Biochemist: The target is the bacterial ascorbate-specific phosphotransferase enzyme IIB component: MLKVIAACGSGMGSSQIIKMKIGKVFKKLGIDVTIQHNSVGEAKSQASSFDVVFCSEVLKSNFKRAEESGTIIIGLKNILSEQEMEEKVIEQIVNKK

The starting nanobody, numbered sequentially like the target, is: QLQLVETGGGLVKPGGSLRLSCVVSGFVVRASGMAWVRQAPGKELEWVSSIYAIRNRIYYEDSVKGRFTISTDNAKNTLYLQMSSLKPEDTAVYYCARADSSSLTDVASMAHWGQGTQVTVSS

All structures and changes in binding here are predictions, not measurements.

The first variant combines V28T, G33A, S101G and S102E. Binder V28 rests against target I31 and S101 against target M1, while the other two lack steady contacts. Does it outperform the starting design at binding?

Structural biologist: No, it is predicted to underperform. It has no reliably modelled placement, so the cause is unclear.

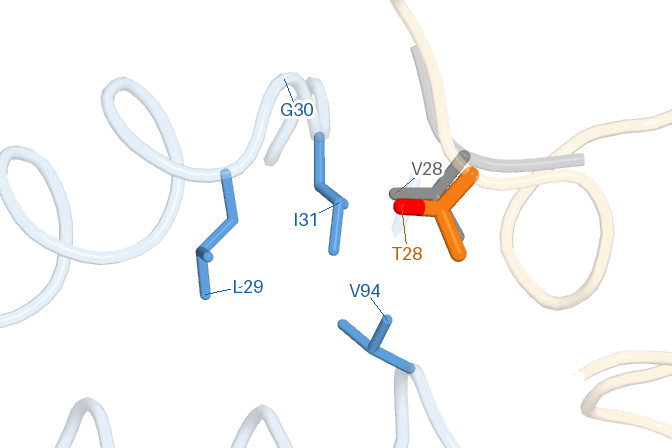
V28T near target G30 and I31, with the old side chain gray, the new one orange and target residues blue. These views use one predicted model apiece and draw its polar contacts as dashes; the discussion ignores those that don't recur across predictions.

Biochemist: In CDR3, R98 forms a salt bridge with target D32. Is the R98K variant predicted to bind more strongly?

Structural biologist: Yes, it appears to, and it becomes the current lead. Lysine keeps the bridge. Its compact charged tip may fit better beside the aspartate, though the contacts show no difference.

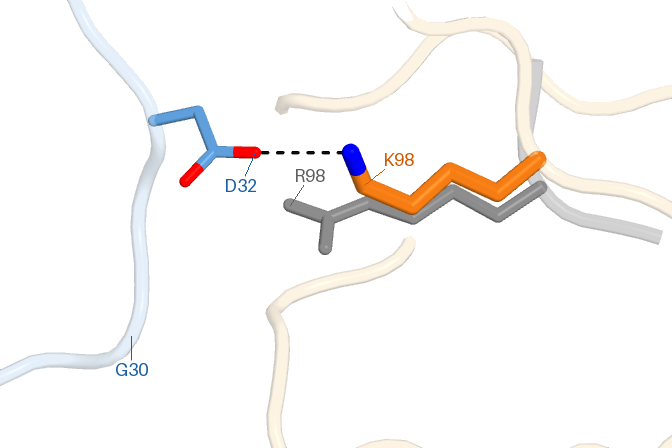
R98K beside target G30 and D32.

Biochemist: F27 in CDR1 only grazes target G30. Does F27W strengthen binding?

Structural biologist: No, predicted binding stays about the same, so F27 remains. Tryptophan merely brushes target G30 and D32, probably burying little of its larger ring.

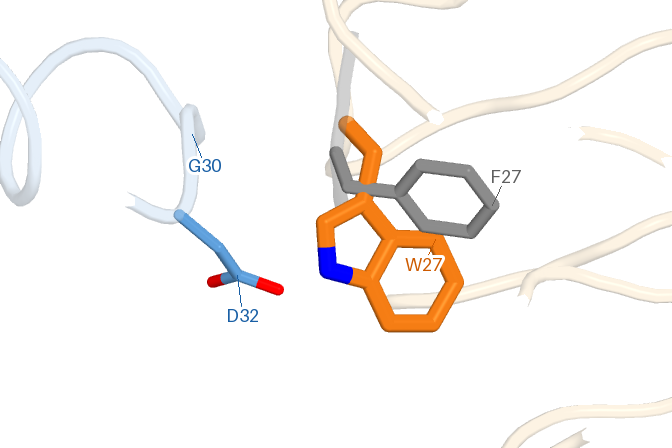
F27W beside target G30 and D32.

Biochemist: S101T, S102N and D106S change CDR3 residues with no steady target contact in the current lead. Does this variant outperform it?

Structural biologist: Yes, it is predicted to, and all three mutations carry forward. N102 lies against target M1 and hydrogen-bonds to its backbone, while the other two stay unengaged. The amide's longer reach is a plausible reason, but its effect isn't isolated.

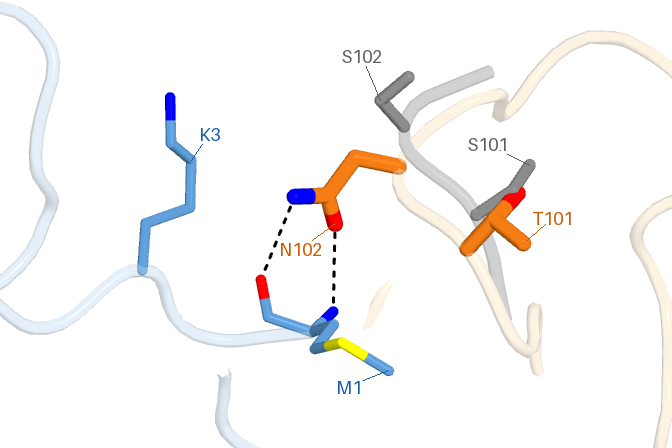
S102N and S101T with target M1 and K3.

Biochemist: Next come G26Q, R30F, I54W and N102E. G26 grazes target G30, R30 bonds to target I93's backbone and leans on K96, I54 nestles against target L2 and I72, and N102 holds target M1. Is stronger binding predicted?

Structural biologist: No, it appears weaker, so the current lead stands. Q26 still grazes, F30 meets target K97, and W54 adds contacts with target D51 and I93. However, positions 30 and 102 lose their hydrogen bonds, binder A31 leaves target I31, and binder Y52 leaves target D51. Those losses may outweigh the gains.

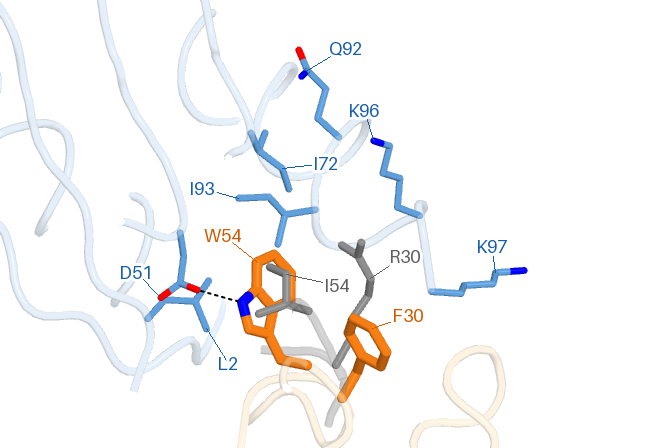
I54W and R30F among target L2, D51, I72, I93 and K97.

Biochemist: Consider G26T, A31M, R55Y and N102V. Besides those G26 and N102 contacts, A31 touches target I31, while R55 pairs with target D51 and hydrogen-bonds to the target backbone at S48 and F50. Does this set strengthen binding?

Structural biologist: No, computed binding gets far weaker, with no dependable bound structure. Losing arginine's charge and asparagine's amide could contribute, as could crowding at position 31.

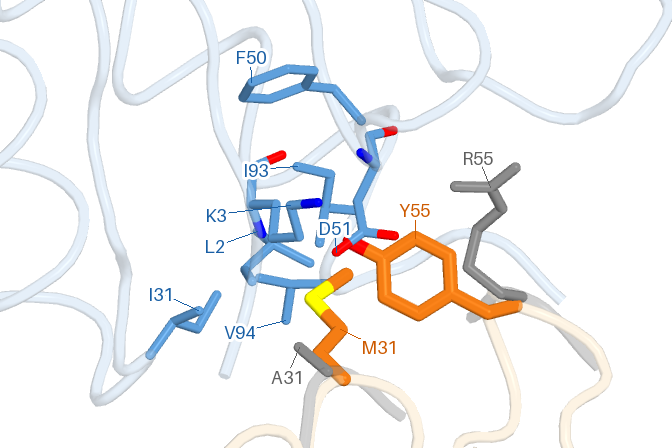
R55Y and A31M laid onto the earlier pose, near target I31, F50 and D51.

Biochemist: Y52 in CDR2 hydrogen-bonds to target D51 and the backbone of target M1. Does the Y52R variant outperform the current lead?

Structural biologist: No, they are predicted to perform alike, so Y52 stays. Arginine keeps the backbone bond and makes a salt bridge with D51, and binder A31 gains target L2. This looks like an even trade for tyrosine's bonding and packing.

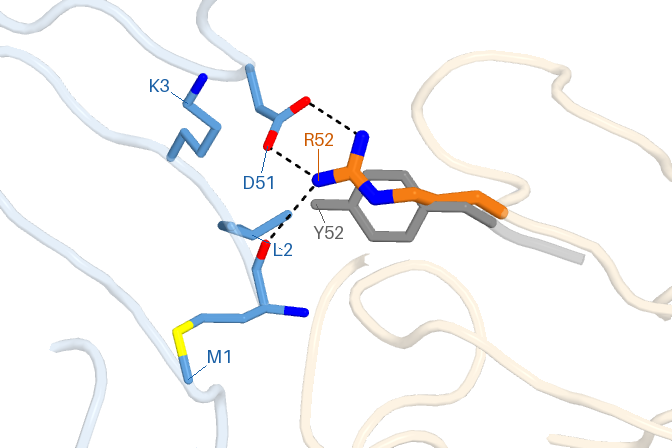
Y52R beside target M1 and D51.

Biochemist: What about Y52R with A108S, where the alanine has no steady target contact? Is that pair predicted to bind more strongly?

Structural biologist: No, it appears comparable and isn't kept. R52 again pairs with target D51, here without the bond to target M1, and S108 finds no partner.

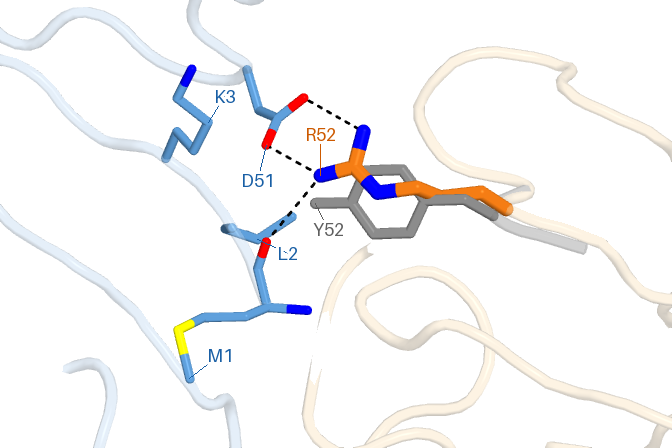
Y52R with target M1, L2, K3 and D51.

Biochemist: K98 pairs with target D32, whereas T101 and L104 make no lasting target contact. Do K98R, T101S and L104I strengthen binding?

Structural biologist: No, modelled binding gets weaker, although R98 keeps the bridge. That agrees with the earlier preference for lysine, but the other mutations may contribute.

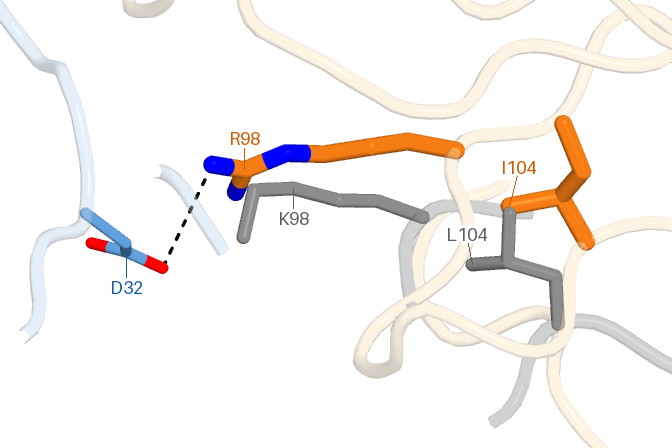
K98R and L104I with target D32.

Biochemist: Now take Y52R, R57E, D100S and A108S. Y52 bonds to target M1 and D51, D100 skims M1, and R57 and A108 are unengaged. Does this variant outperform the current lead?

Structural biologist: Yes, it outperforms in the predictions, and all four are kept. R52 bonds to M1's backbone and takes over the D51 salt bridge from binder R55, which gains a hydrogen bond to target T71. Binder A31 adds target L2. Since Y52R and A108S were neutral together, the gain probably involves R57E or D100S. Perhaps E57 offsets the positive charge gathered in CDR2, though it has no steady target contact.

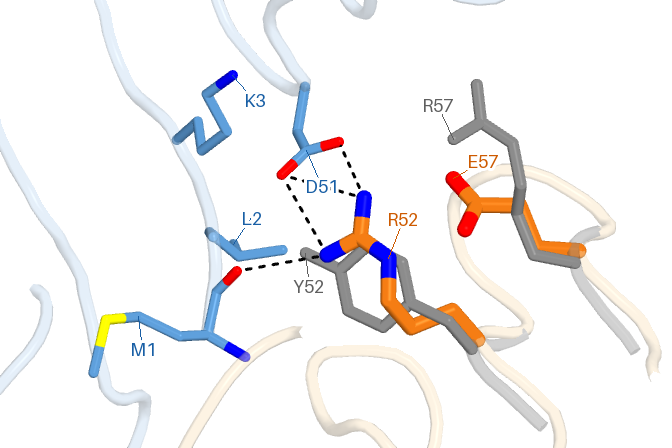
Y52R and R57E with target M1 and D51.

Biochemist: How about F27W, R30W, R55G and N102D? F27 skims target G30, and the others hydrogen-bond to the target: R30 to Q92 and I93, R55 to S48, F50 and T71, and N102 to M1. Is stronger binding predicted?

Structural biologist: No, it appears far weaker, and its placement is uncertain. Removing two arginines that grip the target backbone is a likely contributor.

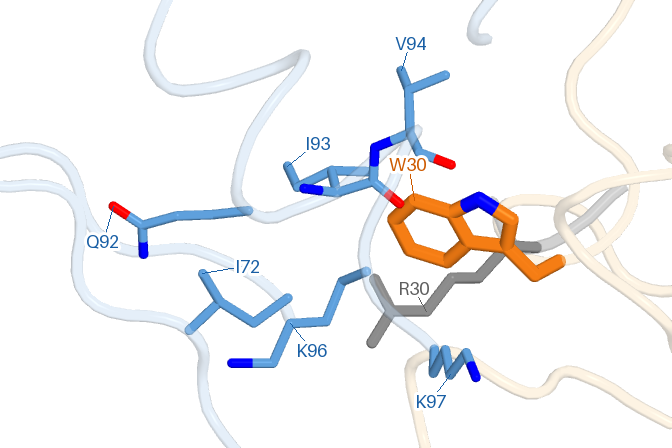
R30W laid onto the earlier pose, near target Q92, I93 and K96.

Biochemist: A31 sits against target L2 and I31, and I54 against target L2 and I72. Do A31W and I54R strengthen binding?

Structural biologist: No, predicted binding gets far weaker, and no convincing complex emerges. This hydrophobic patch may reject tryptophan's bulk, arginine's charge or both.

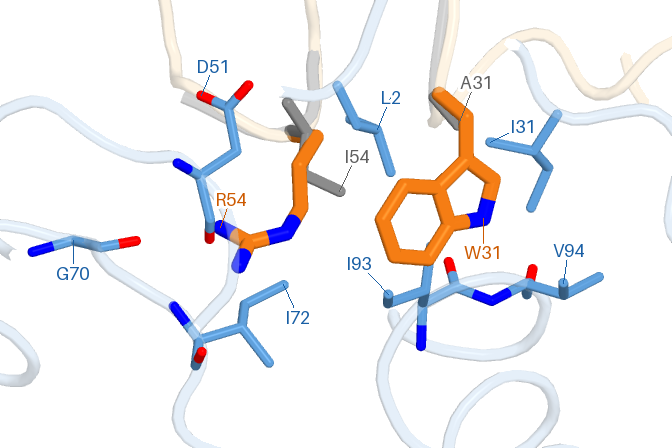
I54R and A31W laid onto the earlier pose, near target L2, I31 and I72.

Biochemist: S103 and S109 in CDR3 have no steady target partners. Does the variant with S103Y and S109T outperform the current lead?

Structural biologist: Yes, it is predicted to, and it takes the lead. Neither new residue steadily touches the target, so contacts don't explain the gain. An effect on loop shape is possible.

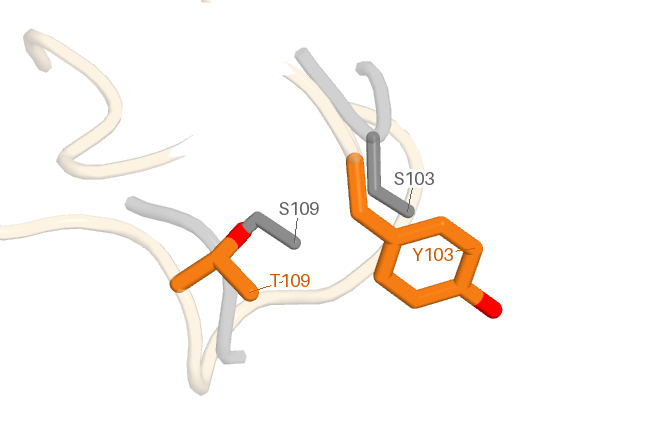
S103Y and S109T, with no target residue close enough to draw.

Biochemist: K98R, S100D, N102S and S106D restore starting residues. K98 pairs with target D32, S100 skims target M1, N102 bonds to it, and S106 is unengaged. Is this variant predicted to bind more strongly?

Structural biologist: No, it appears to bind far more weakly. The D32 bridge survives and binder R55 regains its bridge to target D51, but positions 100 and 102 release M1, and binder V28 loses a backbone hydrogen bond with target G30. The extra salt bridge apparently cannot compensate.

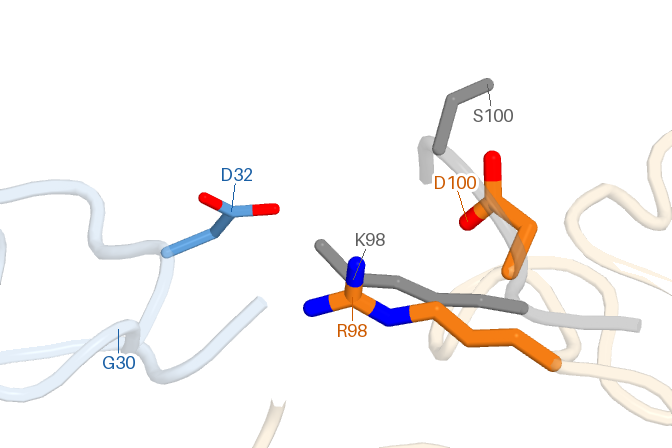
K98R and S100D with target G30 and D32.

Biochemist: A31 touches target L2 and I31, and R55 bonds to target S48, F50 and T71. Do A31Y and R55H strengthen binding?

Structural biologist: No, computed binding gets far weaker, without a trustworthy pose. Tyrosine may be too large, and histidine too short to reach arginine's partners.

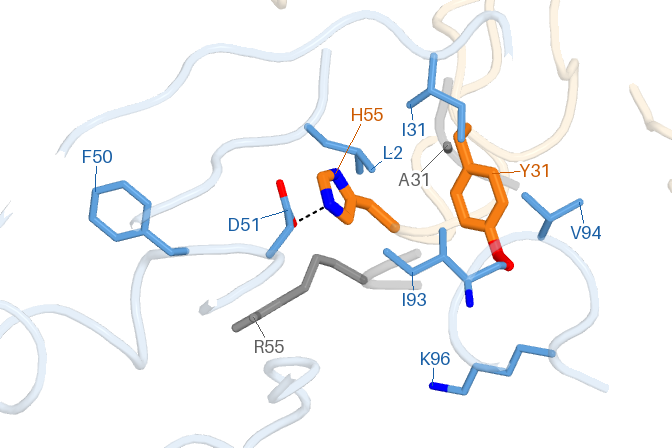
A31Y and R55H near target L2, I31, F50 and D51.

Biochemist: R30 engages target I93 and K96, and N102 holds target M1. Does the variant with R30V and N102W outperform the current lead?

Structural biologist: No, it is predicted to underperform. V30 only brushes target I93 and V94, while W102 lies against target M1 and K3. Both hydrogen bonds to the target backbone disappear, and packing seems a poor substitute.

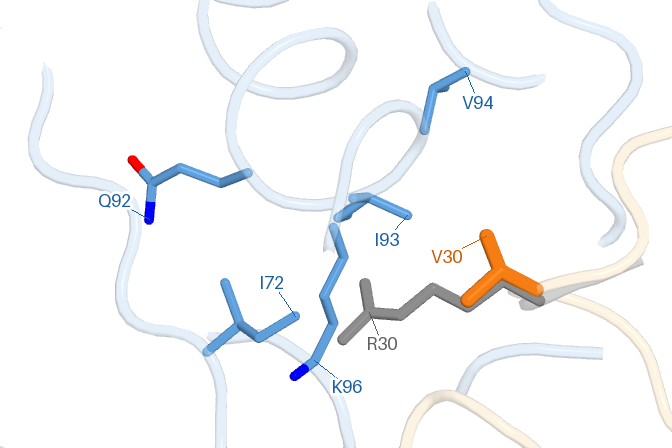
R30V near target I93, V94 and K96.

Biochemist: Which design is best overall?

Structural biologist: The one that adds S103Y and S109T to the earlier retained mutations, predicted to bind far better than the start: QLQLVETGGGLVKPGGSLRLSCVVSGFVVRASGMAWVRQAPGKELEWVSSIRAIRNEIYYEDSVKGRFTISTDNAKNTLYLQMSSLKPEDTAVYYCAKASTNYLTSVSTMAHWGQGTQVTVSS

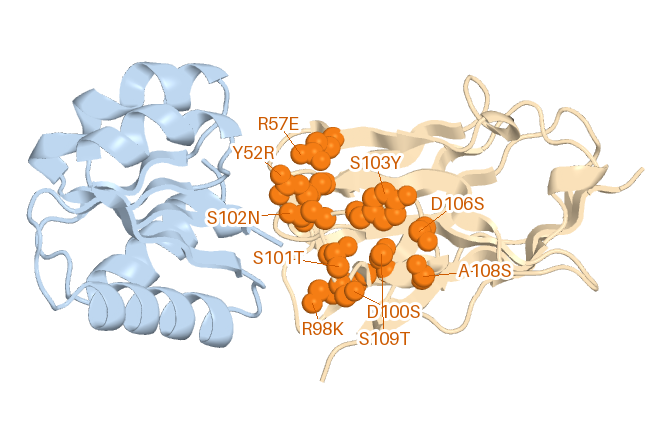
The final complex, with the target pale blue, the binder pale orange and side chains that differ from the start as orange spheres.

Biochemist: What does this target want from a binder?

Structural biologist: The predictions favor modestly sized nonpolar residues, V28, A31 and I54, against target L2, I31 and I72. They favor positive partners for two target aspartates: lysine over arginine at 98 for D32, and R52 for D51, although tyrosine there does as well in a direct swap. They also favor side chains that donate hydrogen bonds to the target backbone: R30 to I93, R55 to S48 and F50, and N102 to M1. CDR3 residues without steady contacts can matter too.

They disfavor bulk at binder position 31, bulk or charge at 54, and losing the donors at 30, 55 and 102, though each of those warnings rests on mutations made in combination.